# Side-chain swaps in a minibinder against a YCII-related domain-containing protein

The target is a YCII-related domain-containing protein.

Target sequence: MTKFIVIYYMPAAVVAQMQSMTPEQMQAGMEPWMKWAEECGDGLVDMGTPLSNGQNVSASGSTPSKREVTGFSILQAEDMAAAQAMLTGHPHFGYGEGCEIEVHESMPMSM

Starting binder: SLFSGLSRQELFFIAFDAAGAYYRALREQAKENGRDRLSEEEFEELIAEIGEMIRAVFAALDQ

Structure prediction before any mutation:
Amino acid sequence: MTKFIVIYYMPAAVVAQMQSMTPEQMQAGMEPWMKWAEECGDGLVDMGTPLSNGQNVSASGSTPSKREVTGFSILQAEDMAAAQAMLTGHPHFGYGEGCEIEVHESMPMSM
Amino acid sequence: SLFSGLSRQELFFIAFDAAGAYYRALREQAKENGRDRLSEEEFEELIAEIGEMIRAVFAALDQ
């Protein structure tokens, strides 16, 4: 079993749409996430948290990130194909145009 | 109010994080009782409790 870092992207236009959400709409947006978590079972190592205020840090200083990262999760799966299968039909894709997921395989130290 | 100055998106993220914490606690308890999953009834109760929490936050903003 290998860990996978899952990064959620949500365009600013989609974030702006969330400003008009009713309580009922917020609940409806969360229910599929909880169903997804149940489907993952123990393969969901960390559901993660929302992320905000991203910074791009370099040798010359820091600037606000232009990457529209809004959250993360950590999965455990046999390989990348299995991790991708766990993300098929993920509720994040349903929030609006341009909502995407990036997944990276964790490379444990071999020695 | 406690949530003064927060956007709806920020409220969604806060509520989502709290919902995740509730879910993890319920799942851990189910595992202690020999189950791998919440029952359908437990899951529906979780969703209802999430809804109550969200509505309480909005009520606090409405002053």
């Amino acid at each position: 079993m290998t860990k996978f870092i899952v990064i959620y992207y949500m365009p600013a236009a989609v974030v702006a749409q969330m400003q008009s959400m009713t309580p009922e709409q917020m609940q409806a947006g969360m229910e599929p996430w909880m169903k997804w978590a149940e489907e993952c079972g123990d393969g969901l190592v960390d559901m993660g948290t929302p992320l905000s205020n991203g910074q791009n840090v370099s040798a010359s200083g820091s600037t606000p990130s232009k990457r529209e990262v809004t959250g993360f999760s950590i999965l455990q799966a046999e390989d990348m194909a299995a991790a991708q299968a766990m993300l098929t039909g993920h509720p994040h894709f349903g929030y609006g145009e341009g909502c995407e997921i990036e997944v990276h395989e964790s490379m444990p130290m071999s020695m | 109010s406690l949530f003064s100055g927060l956007s709806r998106q920020e409220l969604f993220f806060i509520a989502f994080d709290a919902a995740g914490a509730y879910y993890r606690a319920l799942r851990e308890q189910a595992k202690e009782n020999g189950r791998d999953r919440l029952s359908e009834e437990e899951f529906e109760e979780l969703i209802a409790e999430i809804g109550e929490m969200i509505r309480a936050v909005f009520a606090a903003l409405d002053q």

All structures and changes in binding described here come from computation, not measurement.

## F12Y

The F12Y variant is predicted to bind the target better than the starting sequence. Phe12, in the binder's first helix, lies against the target's Met18, Met21, Met26 and Met30. Tyrosine keeps this pairing of an aromatic ring with pliable methionines, and also reaches the target's Tyr95 with a hydrogen bond, a likely source of the gain. This design becomes the parent sequence.

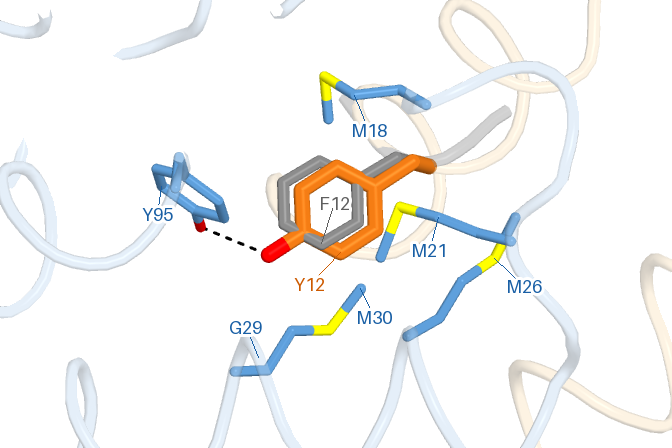
F12Y beside the target's Met18, Met21, Met26, Met30 and Tyr95, with the old side chain gray, the new one orange and target residues blue. Only one of the repeated predictions is pictured each time, with dashes for its possible hydrogen bonds; the text goes by what most predictions agree on, which may be fewer bonds.

## Y12F, D17E and R27K

Judged against the parent sequence, this design's modelled hold on the target is looser. Phe12 gives up the bond to the target's Tyr95. Further along the first helix, Lys27 retains arginine's salt bridge to the target's Glu38 but loses the one to Asp42, while Glu17 settles against the target's Thr49. Reversing F12Y probably contributes, but the effects cannot be separated. The parent sequence stays.

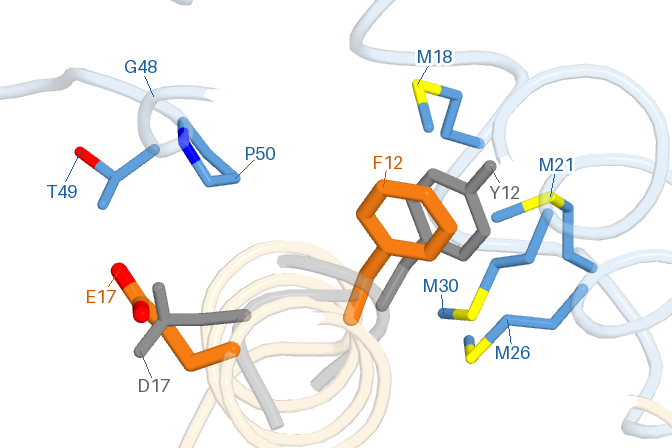
Y12F and D17E with the target's Met18, Met21, Met26, Met30 and Thr49.

## Y12L, F16S and L38M

Together, Y12L, F16S and L38M are expected to lower affinity sharply. Leu12 reaches only the target's Met26. Small, polar Ser16 touches the target's Pro50 but abandons Met30, Trp33 and Met47, which phenylalanine covers. In the binder's loop, Met38 preserves a backbone hydrogen bond to the target's Glu38. Removing both rings plausibly hollows out the interface, and the swaps are dropped.

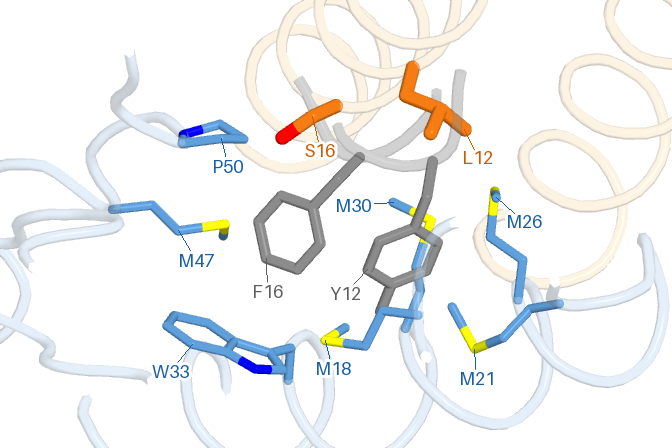
Y12L and F16S with the target's Met26, Met30, Trp33, Met47 and Pro50.

## I47F

Following I47F, the target should be bound about as well as by the parent sequence, in the model. In the binder's second helix, either residue rests on the target's Glu31 and Met34. The ring trades packing against the target's Gln27 for Lys35, apparently an even exchange. The swap is not kept.

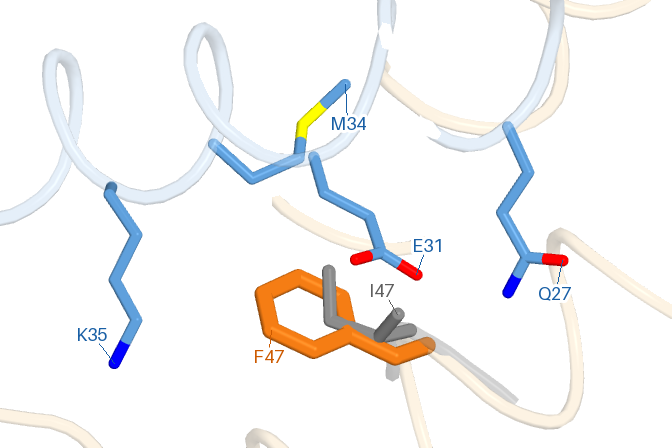
I47F with the target's Gln27, Glu31, Met34 and Lys35.

## F58M

F58M appears to have little effect on predicted binding. Near the end of the binder's second helix, Phe58 meets the target's Pro23 and Met26, whereas methionine meets only Pro23. A ring seems dispensable here, but the parent sequence retains it.

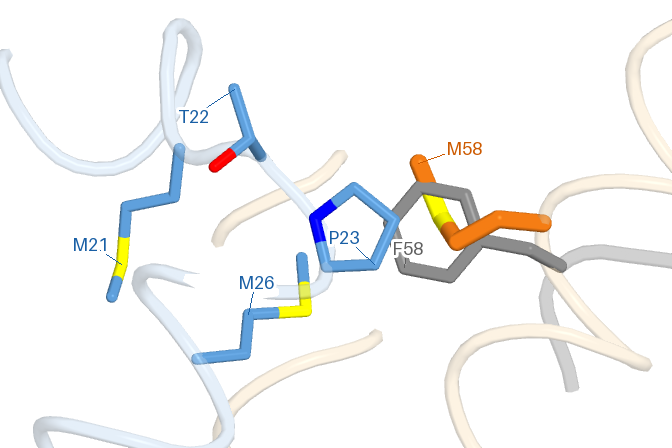
F58M with the target's Pro23 and Met26.

## Q9L, Y23L and F43M

The design combining Q9L, Y23L and F43M is computed to be a better binder than the parent sequence. At position 9, leucine stays on the target's Met18 and exchanges Val15 for Gln19. Leu23 keeps the target's Met34 and Ala37 but forfeits tyrosine's hydrogen bond to Glu38. Met43, in the second helix, stays on the target's Lys35 and Glu38 while releasing Met34.

The binder's Phe16 and Ala19 now reach that methionine, so slimmer side chains may let the first helix sit closer. No single swap can be credited, and all three enter the parent sequence.

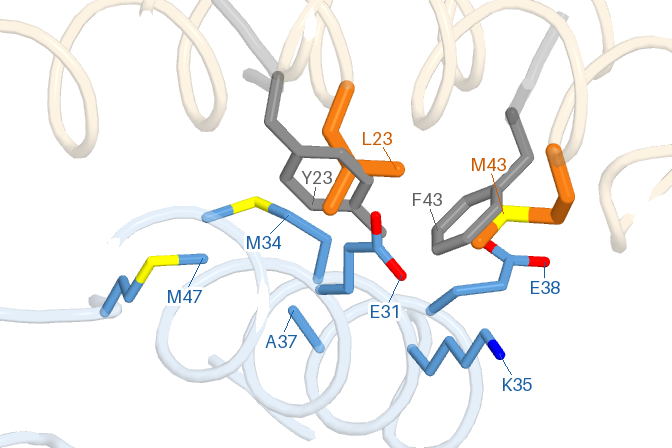
Y23L and F43M with the target's Met34, Lys35, Ala37 and Glu38.

## A15L

With A15L, the predicted grip on the target is firmer than that of the parent sequence. Both alanine and leucine contact the target's Met30 from the first helix, but leucine presumably buries more of its nonpolar surface. The binder's Tyr12 also gains a hydrogen bond to the backbone of that methionine, although Phe16 slips off its side chain. Leu15 is carried forward.

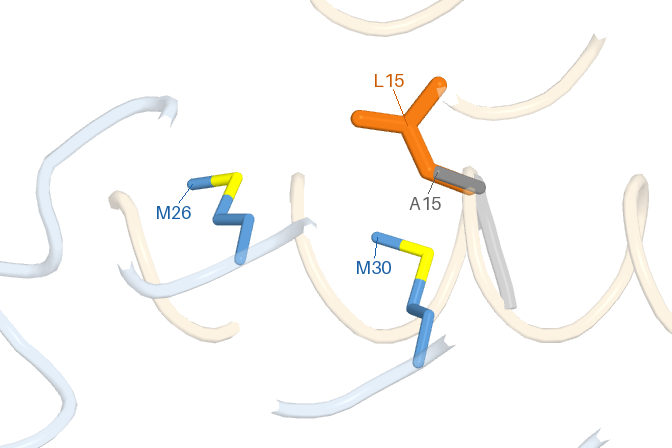
A15L with the target's Met26 and Met30.

## G20K

G20K is expected to leave affinity essentially intact. The binder's Gly20 only grazes the target's Met34, while lysine extends to Met47 and hydrogen-bonds to the backbone of Gly48. Losses elsewhere, including the bond from the binder's Tyr12 to the target's Met30 backbone, may offset these additions. Glycine stays.

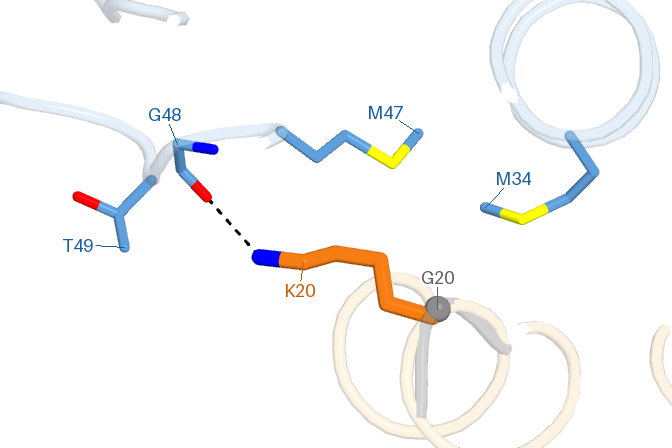
G20K with the target's Met34, Met47 and Gly48.

## I54A

After I54A, the target is predicted to be bound less well than by the parent sequence. From the second helix, Ile54 spans the target's Pro23, Met26, Gln27 and Met30. Alanine reaches only Pro23 and is probably too small to fill the space. Isoleucine is retained.

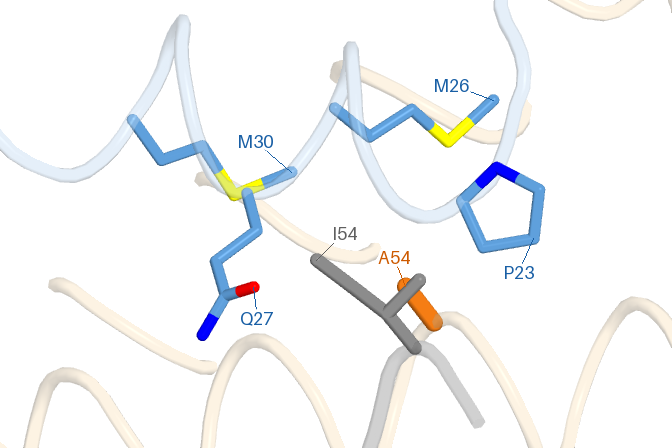
I54A with the target's Pro23, Met26, Gln27 and Met30.

## Y12L

Y12L alone appears to impair binding in the model. In the parent sequence, Tyr12 nestles among the target's methionines and hydrogen-bonds to Tyr95 and to the backbone of Gly29 and Met30. Leucine makes none of these bonds and touches only Met21 and Met26. As phenylalanine also falls short of tyrosine, the site seems to reward a ring tipped with a hydroxyl. Tyr12 remains.

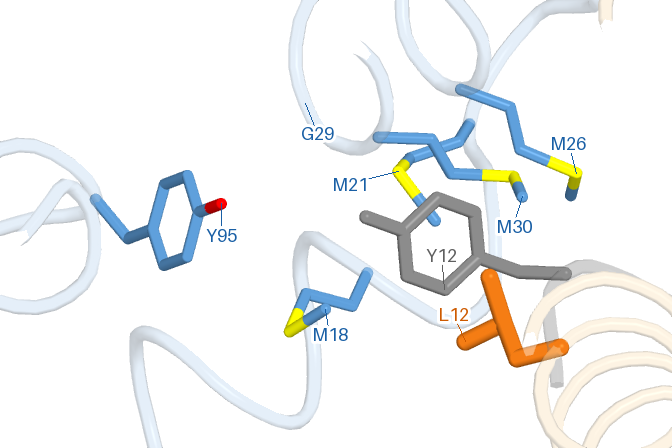
Y12L with the target's Met21, Met26, Gly29, Met30 and Tyr95.

## F3Y, I47F and F58M

This design is predicted to be about as good a binder as the parent sequence. Position 3, in the binder's opening loop, has no lasting contact with either ring. Phe47 stays on the target's Glu31 and adds a backbone hydrogen bond to Gln27, while Met58 here covers both Pro23 and Met26 of the target. The result echoes the separate tests of I47F and F58M, and nothing is adopted.

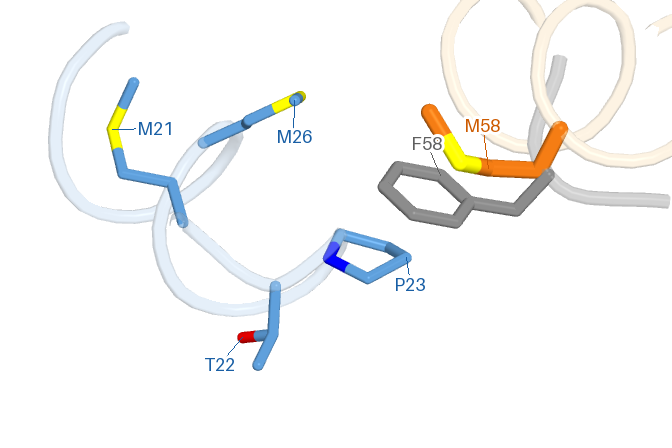
F58M with the target's Pro23 and Met26.

## I54T

Compared with the parent sequence, the I54T variant's computed hold is neither clearly firmer nor looser. Threonine loses the target's Met26 and Met30 but, unlike alanine, keeps Gln27 alongside Pro23. The binder's Ile50 also picks up the target's Gln27 and Glu31. Threonine branches as isoleucine does, so modest bulk may matter more here than a wholly nonpolar surface. The parent sequence is unchanged.

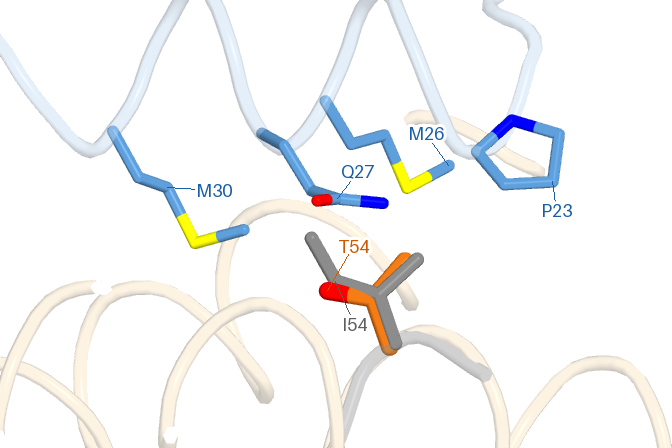
I54T with the target's Pro23, Met26, Gln27 and Met30.

## L11N, A19E and L38E

L11N, A19E and L38E together are expected to reduce affinity greatly. The variant cannot be placed on the target with confidence, so its contacts are unknown. In the parent sequence, Leu11 brushes the target's Met26, Ala19 lies on Met34, and Leu38 lies against Glu38. The glutamates could bury a charge against methionine and set one acid beside another, but these are conjectures. The design is set aside.

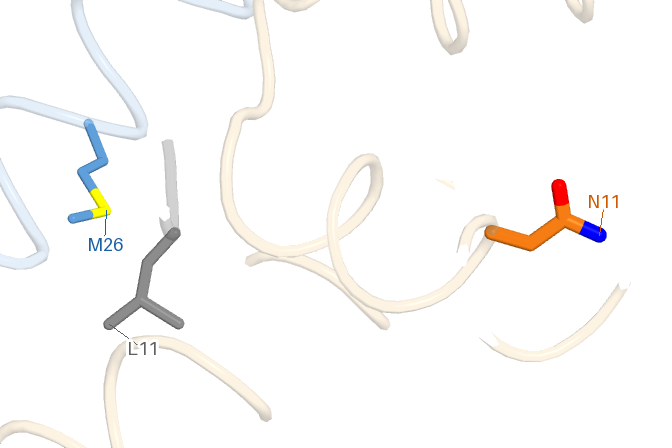
L11N near the target's Met26, with the variant laid onto the parent sequence's pose.

## I47F, A48R and F58M

With I47F, A48R and F58M, the model has the target bound about as well as by the parent sequence. Phe47 again meets the target's Glu31 and Gln27, and Met58 keeps only Pro23. Position 48 in the second helix makes no persistent contact as alanine or arginine, so the added charge finds no partner. None is carried forward.

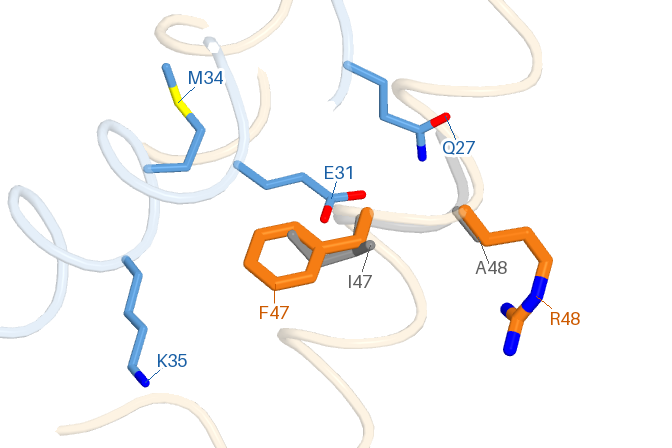
I47F and A48R with the target's Gln27, Glu31, Met34 and Lys35.

## E32R

E32R seems to make no real difference to predicted binding. Neither side chain at this first-helix position engages the target, which probably explains why reversing the charge matters so little. Glu32 stays in the parent sequence.

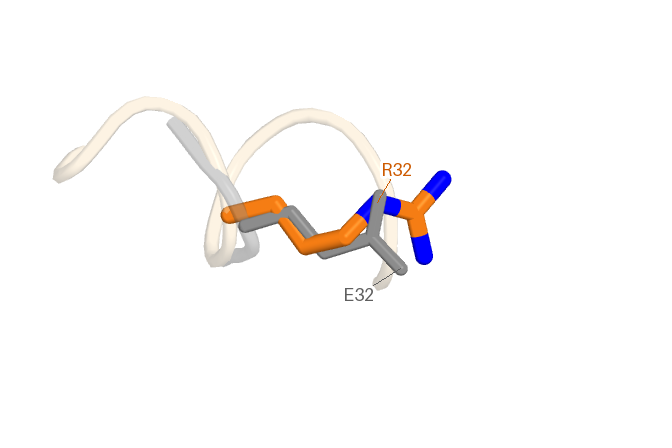
E32R, with no target residue close enough to be drawn.

## R8K, L11F and G20P

The design with R8K, L11F and G20P is predicted to be a far worse binder than the parent sequence. Lys8 keeps the target's Gln19 but loses arginine's contacts with Ser20 and Met26 and its hydrogen bond to the Met21 backbone. Phe11 leans on the target's Met26, and Pro20 on Met47.

Proline lacks a backbone NH and may distort the first helix, where the binder's Tyr12 loses touch with the target's Met21 and Gly29. The blame cannot be assigned to one swap, and all are discarded.

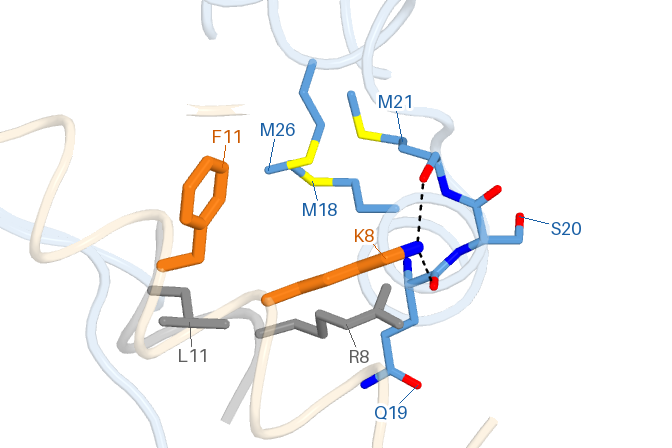
R8K and L11F with the target's Gln19, Ser20, Met21 and Met26, the old binder laid onto the new pose.

## The resulting design

The best design carries Q9L, F12Y, A15L, Y23L and F43M. It has a confidently modelled interface and is predicted to bind far better than the starting sequence.

Final binder: SLFSGLSRLELYFILFDAAGAYLRALREQAKENGRDRLSEEEMEELIAEIGEMIRAVFAALDQ

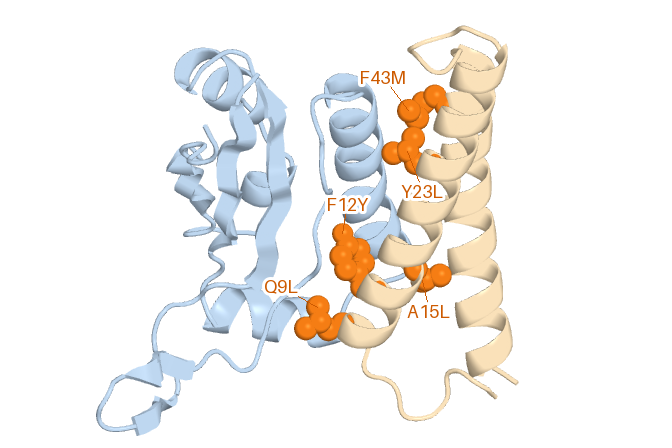
The whole final complex, with the target pale blue, the binder pale orange and side chains that differ from the start as orange spheres.

## What the target wants

The predictions favor a binder that covers the target's methionine-rich surface with well-fitted, mostly nonpolar side chains. The clearest preferences are tyrosine at binder position 12, offering both a ring and hydrogen bonds, and leucine at 15, against the target's Met30. Position 54 appears to need more bulk than alanine, with isoleucine or threonine serving. Leu9, Leu23 and Met43 are favored as a set.

The binder's Phe16, Arg8 and Arg27 are worth preserving, though each is changed only alongside other swaps. They supply, respectively, packing against the target's Trp33 and Met47, a hydrogen bond to its Met21 backbone, and salt bridges to its Glu38 and Asp42. Binder positions 47 and 58 accept the alternative nonpolar residues tried, while 3, 32 and 48 show no sign of mattering.

The predictions argue against shrinking position 12 to leucine or 54 to alanine. Less certainly, they warn against acids at binder positions 19 and 38 and proline within the first helix.